# Tuning a nanobody against an Acetobacter Arc-like domain protein

The starting design is a 117-residue nanobody (VHH) modelled against a largely helical patch of its target, an Arc-like DNA binding domain-containing protein from Acetobacter. All structures and binding outcomes here are computed predictions, not measurements.

Target sequence: MSNSESQLHVRVPARLKAEIESAAKASGRSMNAEIVYRLESGIPDDSPGLRFLKEEAAELEFQIDGLKRERAEQSAQVKDYEKIGGDLVASAILRMEIRATTARLVEAESRLRRIRRVIDGC

Starting design: DVQLVESGGGVVQPGGSLRLSCVASGYTGSIRIAGWYRQAPGKEREKVAHIVTSDLITYADSAKGRFTISRDESKNTVYLQMNSLRPEDTAAYYCRAIFRGNSPSYWGQGTLVTVSS

A model of the two together, with the target as the first chain:
Amino acid sequence: MSNSESQLHVRVPARLKAEIESAAKASGRSMNAEIVYRLESGIPDDSPGLRFLKEEAAELEFQIDGLKRERAEQSAQVKDYEKIGGDLVASAILRMEIRATTARLVEAESRLRRIRRVIDGC
Amino acid sequence: DVQLVESGGGVVQPGGSLRLSCVASGYTGSIRIAGWYRQAPGKEREKVAHIVTSDLITYADSAKGRFTISRDESKNTVYLQMNSLRPEDTAAYYCRAIFRGNSPSYWGQGTLVTVSS
């Protein structure tokens, strides 16, 4: 390696050493390179940025479930209204509400997919 | 097992007011959509009003400006406030409702409204 390297002497738990050995082998890096990679990258599960993204994803999942329930109720309402010979203008208003809810759902699902790609790439 | 029971009908002078009530009884979920209809002797049953959501209400032309449909979700009850009554409003008035979680529409047995001097 480069002349800028120096030695670090530490004791680590056996389970951690085995984890690093396995990861180094899987990635094709030496033990030293894998250790340096992990130290420079930080601890992935403790990252404030990753924790923020996971919290944001959970909030979006909650919102999506609520939007799905809202759309299901709106759909049942227009179907029932039309069953009793409902007014055409009122039915159109109800169907416009379904389209608006669907657009919000599509946007929320798209944002969640993007956040999940970032989380999974870590 | 689901029944709609109307009340509040009666005899009233022209220009008078009546408030009809429709109470769901038996096994029921909450009301999703409700309406009032009427049938005068020798005539076809006609819509008077539908309440689709709290913000989406439709009226027949003959009812606009005089009748108000409303509902109380906590009591599973639908109302029709009828003001400025005329002899041509004389009819049997029927409640109709669809409940959440239950496919068919249900009809009440009717309540008679007579407007005469």
């Amino acid at each position: 390696m480069s002349n800028s390297e120096s030695q670090l002497h530490v004791r680590v738990p056996a389970r951690l050493k085995a984890e690093i050995e396995s990861a180094a082998k899987a990635s094709g890096r030496s033990m030293n390179a894998e250790i340096v990679y992990r130290l420079e990258s930080g601890i992935p599960d403790d990252s404030p940025g990753l924790r923020f993204l996971k919290e944001e994803a959970a909030e979006l999942e909650f919102q999506i479930d609520g939007l799905k329930r809202e759309r299901a109720e709106q759909s049942a309402q227009v179907k029932d209204y039309e069953k009793i010979g409902g007014d055409l203008v009122a039915s159109a208003i109800l169907r416009m509400e379904i389209r608006a809810t669907t657009a919000r759902l599509v946007e929320a699902e798209s944002r969640l997919r993007r956040i999940r790609r970032v989380i999974d790439g870590c | 097992d689901v029944q709609l029971v109307e009340s509040g009908g009666g005899v009233v002078q022209p220009g008078g007011s009546l408030r009809l009530s429709c109470v769901a009884s038996g096994y029921t979920g909450s009301i999703r959509i409700a309406g009032w209809y009427r049938q005068a002797p020798g005539k076809e049953r006609e819509k008077v009003a539908h309440i689709v959501t709290s913000d989406l209400i439709t009226y027949a032309d003959s009812a606009k400006g005089r009748f108000t449909i409303s509902r109380d979700e906590s009591k599973n009850t639908v109302y029709l406030q009828m003001n400025s009554l005329r002899p041509e409003d004389t009819a049997a008035y029927y409640c109709r409702a669809i409940f959440r979680g239950n496919s068919p529409s249900y009809w009440g047995q009717g309540t008679l409204v007579t407007v005469s001097s």

Numbering runs sequentially along each chain, not by an antibody scheme. In the binder's CDR1, Arg32 forms salt bridges with target Glu73 and Asp80, while Ile33 rests on target Asp80 and Tyr81. In CDR2, His50, Val52 and Leu56 cover target Gln77, Tyr81, Ile84, Ala90 and Leu94. In CDR3, Arg96 and Ile98 meet target Ile84, Arg100 pairs with target Glu73, and Ser103 hydrogen-bonds to target Lys83.

Each step mutates the binder and is compared with the best design so far.

## Step 1

What is the effect on binding of Ile33 to Val with Pro104 to Asp?

Prediction: Positive, and both are kept. The shorter Val33 retains target Asp80 and Tyr81 and adds Ile84, while position 104 in CDR3 makes no steady contact either way. Binder Tyr37 and His50 gain hydrogen bonds to the target's Ile84 backbone, and Thr58 to its Tyr81, though Val52 leaves Leu94. The binder may sit more snugly, but neither mutation can be credited alone.

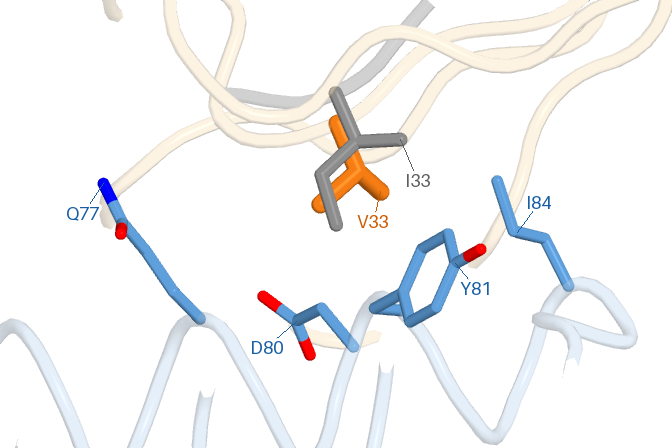
Ile33 to Val near target Asp80, Tyr81 and Ile84, with the old side chain gray, the new one orange and target residues blue. Dashes in these pictures mark polar contacts in a single prediction; some don't hold up in repeat predictions, and the text doesn't count them.

## Step 2

How do Arg32 to Gln and Arg100 to Lys change affinity?

Prediction: They probably lower it sharply, and no reliable binding position emerges. Both arginines formed salt bridges with the target's acidic residues. Glutamine is uncharged and lysine offers fewer hydrogen-bonding groups, so either could weaken that pairing.

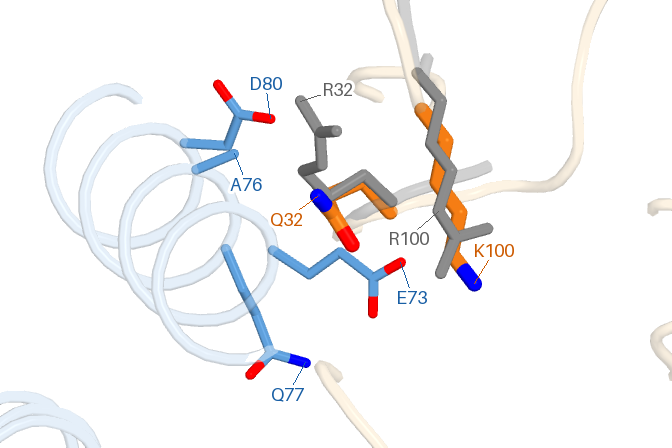
Arg32 to Gln and Arg100 to Lys near target Glu73 and Asp80.

## Step 3

Does Arg32 to Ile with Val33 to Tyr improve or worsen binding?

Prediction: It worsens it greatly, leaving the binder's placement uncertain. Isoleucine cannot replace Arg32's salt bridges, and tyrosine may be too bulky for valine's spot against target Asp80, Tyr81 and Ile84.

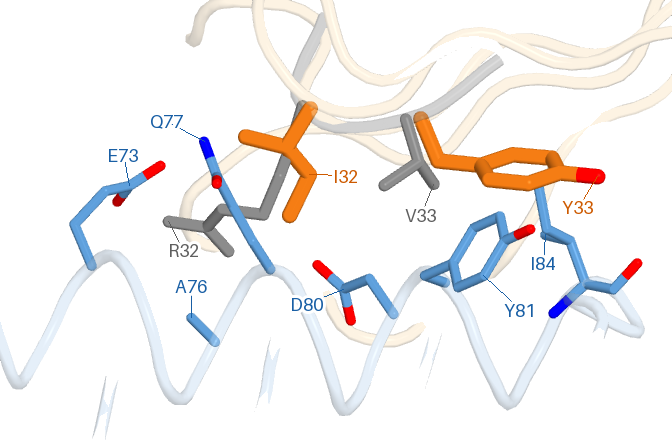
Arg32 to Ile and Val33 to Tyr, overlaid on the earlier design's pose, near target Glu73, Asp80, Tyr81 and Ile84.

## Step 4

What happens to affinity when Arg96 to Lys is introduced?

Prediction: Affinity falls steeply. Lysine keeps the positive charge and lies against target Ile84 just as arginine does, so the contacts do not explain the loss.

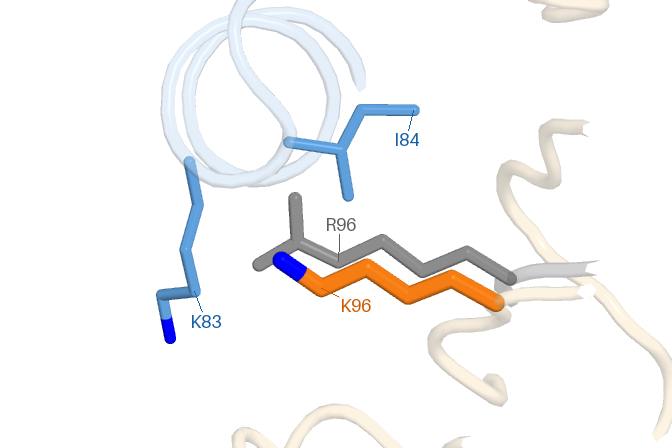
Arg96 to Lys near target Lys83 and Ile84.

## Step 5

Suppose Arg100 to Tyr were present. Would this be a poorer binder?

Prediction: Yes, a poorer one. Tyrosine touches and hydrogen-bonds to target Glu73, but the salt bridge is gone. A neutral donor seems an incomplete substitute for arginine beside this carboxylate.

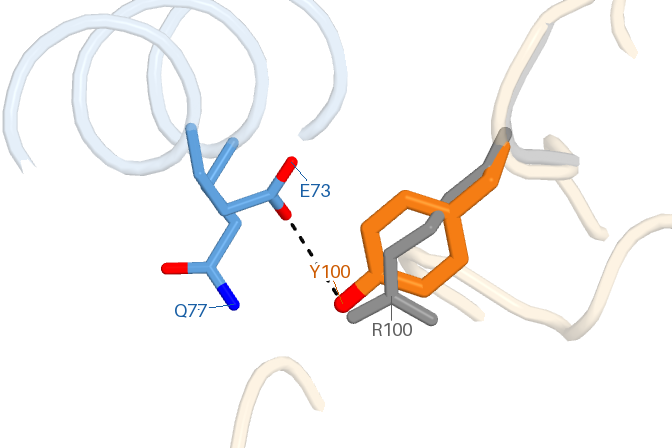
Arg100 to Tyr near target Glu73 and Gln77.

## Step 6

What is the effect of Ile98 to Lys on binding?

Prediction: Strongly negative, with no dependable arrangement of the complex. Ile98 nestles against target Asp80, Lys83 and Ile84. Lysine probably sacrifices that compact nonpolar fit and brings its charge close to the target's own Lys83.

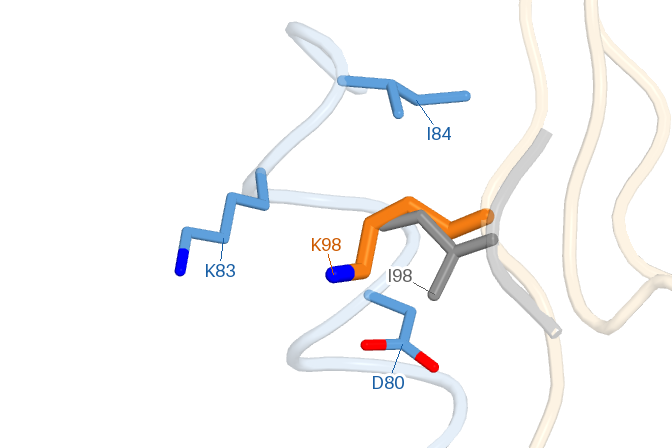
Ile98 to Lys near target Asp80, Lys83 and Ile84.

## Step 7

How does Thr53 to Ser change affinity?

Prediction: It probably raises it, and Ser53 is carried forward. Threonine only grazes target Gln77, whereas serine hydrogen-bonds to it through both backbone and side chain. Binder Leu56 also reaches target Ile93. Removing a methyl group may let CDR2 settle closer.

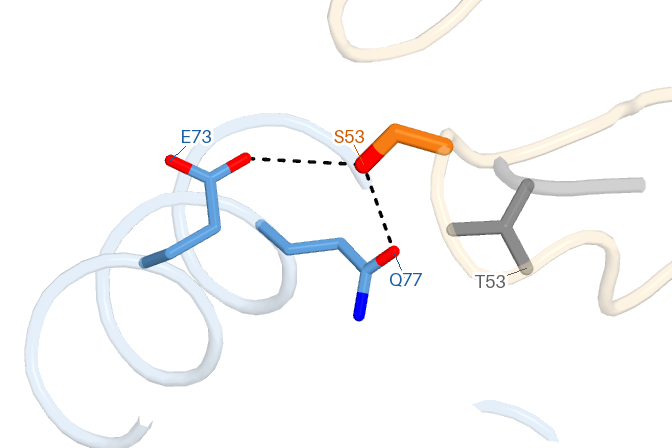
Thr53 to Ser near target Glu73 and Gln77.

## Step 8

Does Leu56 to His with Arg100 to Pro improve or worsen binding?

Prediction: It worsens it severely, and the binder finds no convincing placement. Leu56 lay on target Ile93 and Leu94, a greasy surface less suited to polar histidine. Proline removes the salt bridge to target Glu73 and constrains CDR3. Either could be responsible.

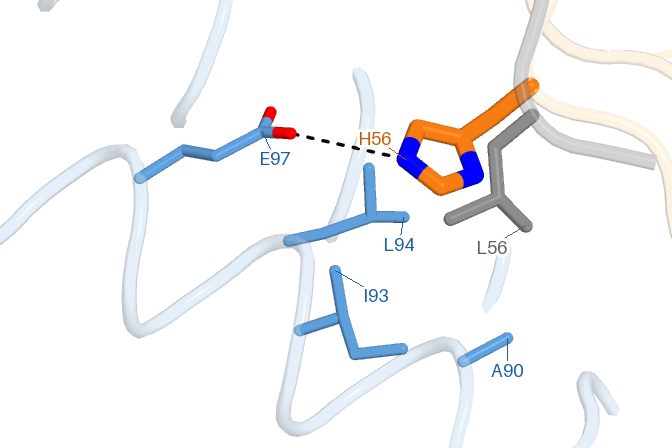
Leu56 to His near target Ala90, Ile93, Leu94 and Glu97.

## Step 9

What happens to affinity when Ala34 to Leu and Asp104 to Tyr are introduced?

Prediction: Affinity drops sharply, and the binding position becomes unclear. Ala34 in CDR1 only brushes target Ile84, as Asp104 does target Lys83. Such slight contacts explain little, though larger side chains might crowd the interface or reshape the binder.

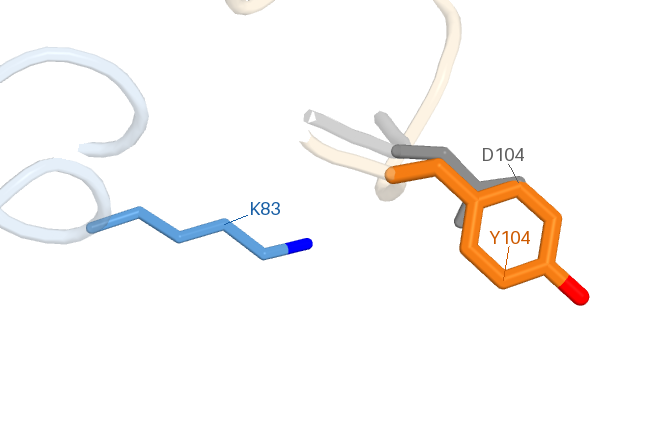
Asp104 to Tyr, with the variant overlaid on the earlier design's pose, near target Lys83.

## Step 10

Suppose Val33 to Ile and Ala34 to Val were present. Would this be a poorer binder?

Prediction: Yes, a much poorer one. Both positions lose touch with target Ile84, as do binder His50's packing and Tyr37's hydrogen bond. Binder Val52 trades packing on target Gln77 for a backbone hydrogen bond. The added bulk may push the binder away from Ile84.

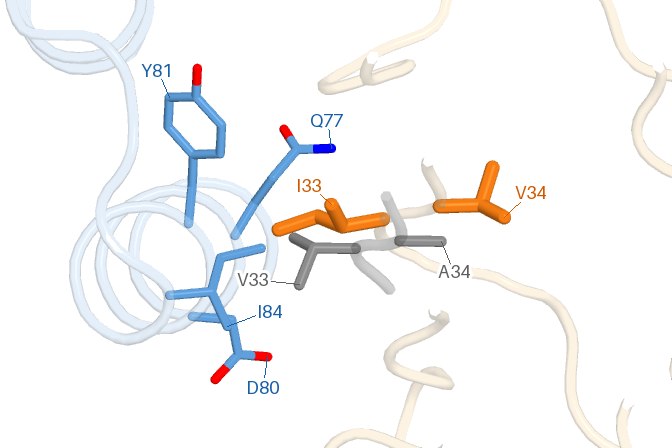
Val33 to Ile and Ala34 to Val near target Asp80, Tyr81 and Ile84.

## Step 11

What is the effect on binding of Ser53 to Ala with Arg96 to Gln?

Prediction: Neutral, so neither is adopted. Ala53 keeps the backbone hydrogen bond to target Gln77 but loses the side-chain one, and Gln96 still rests on target Ile84. Unless the mutations offset each other, smallness may matter more than a hydroxyl at 53, and position 96 needs no positive charge.

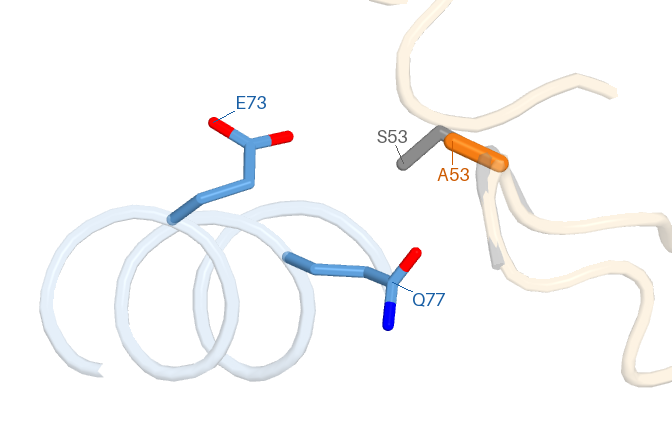
Ser53 to Ala near target Glu73 and Gln77.

## Step 12

How do Arg32 to Lys and Ser105 to Val change affinity?

Prediction: They probably lower it greatly, with no trustworthy placement. Lysine preserves the charge but may not span target Glu73 and Asp80 as arginine's broad tip does. Ser105 in CDR3 scarcely meets target Ile84, yet its replacement could also contribute.

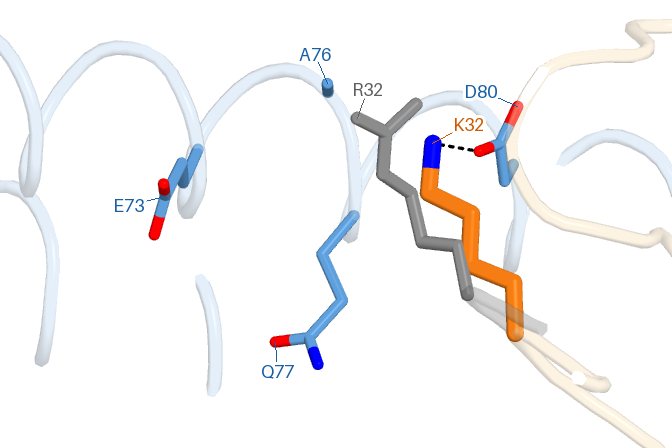
Arg32 to Lys near target Glu73, Ala76, Gln77 and Asp80.

## Step 13

Does Ser54 to Asn with Asp55 to Gly improve or worsen binding?

Prediction: It improves it, and both are kept. Ser54 hydrogen-bonded to target Gln77; the longer Asn54 lies against Gln77 and hydrogen-bonds to target Glu97. Position 55 has no steady contact before or after, but glycine may ease the CDR2 turn. The gain comes despite binder Ser53 losing its backbone bond to target Gln77 and Leu56 leaving target Ile93.

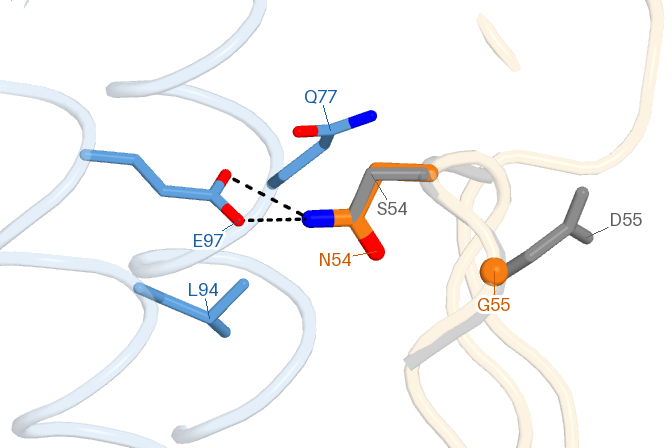
Ser54 to Asn and Asp55 to Gly near target Gln77, Leu94 and Glu97.

## Step 14

What happens to affinity when Arg32 to Lys and Ala34 to Gln are introduced?

Prediction: Affinity falls heavily, and the complex has no reliable arrangement. Arginine's salt bridges to target Glu73 and Asp80 are again at stake, while glutamine adds polar bulk near target Ile84. Their separate effects remain unknown.

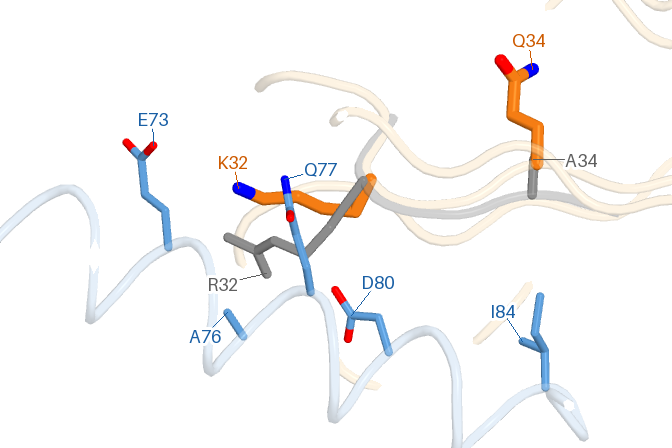
Arg32 to Lys and Ala34 to Gln near target Glu73, Asp80 and Ile84.

## Step 15

Suppose Val33 to Ile and Asn54 to Ser were present. Would this be a poorer binder?

Prediction: Yes, far poorer. Ile33 again misses target Ile84, and Ser54 loses the hydrogen bond to target Glu97. Binder His50 loses its bond to the Ile84 backbone, and Ile98 leaves target Lys83 and Ile84. A new hydrogen bond from binder Ser103 to target Asp80 apparently cannot compensate.

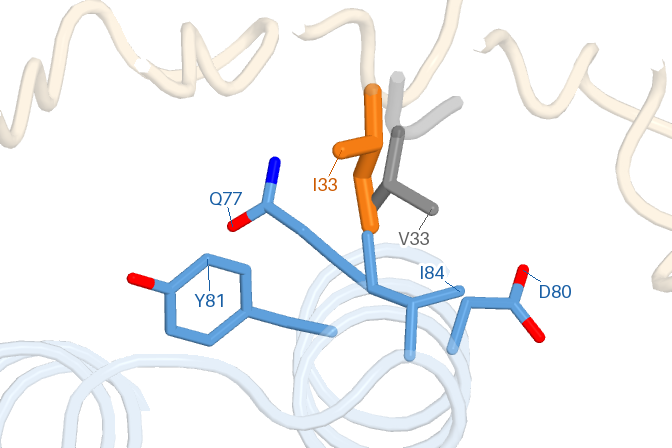
Val33 to Ile near target Asp80, Tyr81 and Ile84.

## Step 16

What is the effect of Val52 to Thr on binding?

Prediction: Negative. Threonine lies against target Gln77 and Tyr81 just as valine does, and binder Asn54 even gains a hydrogen bond to Gln77. The contacts show no clear cause, though a hydroxyl may suit the tyrosine ring less well than a methyl.

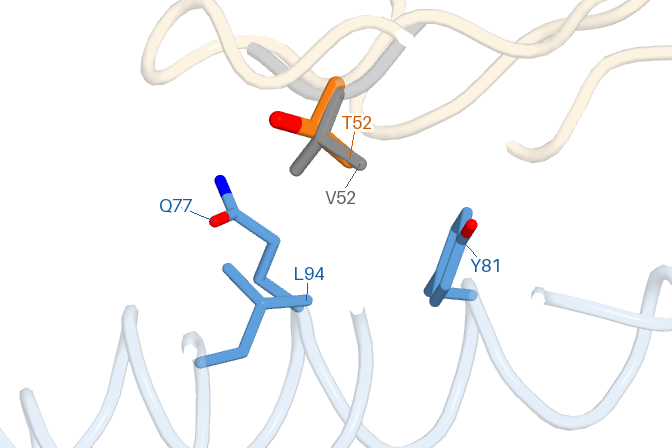
Val52 to Thr near target Gln77, Tyr81 and Leu94.

## The resulting design

The best design overall comes from step 13 and carries Val33, Ser53, Asn54, Gly55 and Asp104. It is predicted to bind far better than the start, with a confidently modelled interface that includes a salt bridge from framework Lys47 to target Asp87.

Final design: DVQLVESGGGVVQPGGSLRLSCVASGYTGSIRVAGWYRQAPGKEREKVAHIVSNGLITYADSAKGRFTISRDESKNTVYLQMNSLRPEDTAAYYCRAIFRGNSDSYWGQGTLVTVSS

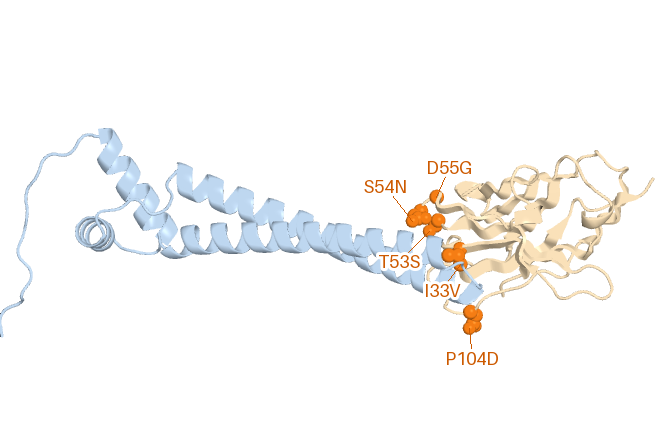
The final complex, with the target pale blue, the binder pale orange and side chains that differ from the start as orange spheres.

## What this target wants

The predictions favor arginines at binder positions 32 and 100, facing target Glu73 and, for Arg32, Asp80. Every replacement fares worse, although Arg32 is never changed alone.

Around target Tyr81 and Ile84, they favor compact nonpolar side chains: binder Val33, Ala34, Val52 and Ile98. Better designs also let binder Tyr37 and His50 hydrogen-bond to the Ile84 backbone, and Thr58 to Tyr81. In CDR2, they favor a small residue at 53 beside target Gln77, Asn54 with Gly55 toward target Glu97, and leucine at 56 on target Ala90 and Leu94.

The predictions argue against lysine at binder 96 or 98, threonine at 52 and, on evidence from paired mutations, extra bulk at 33 or 34.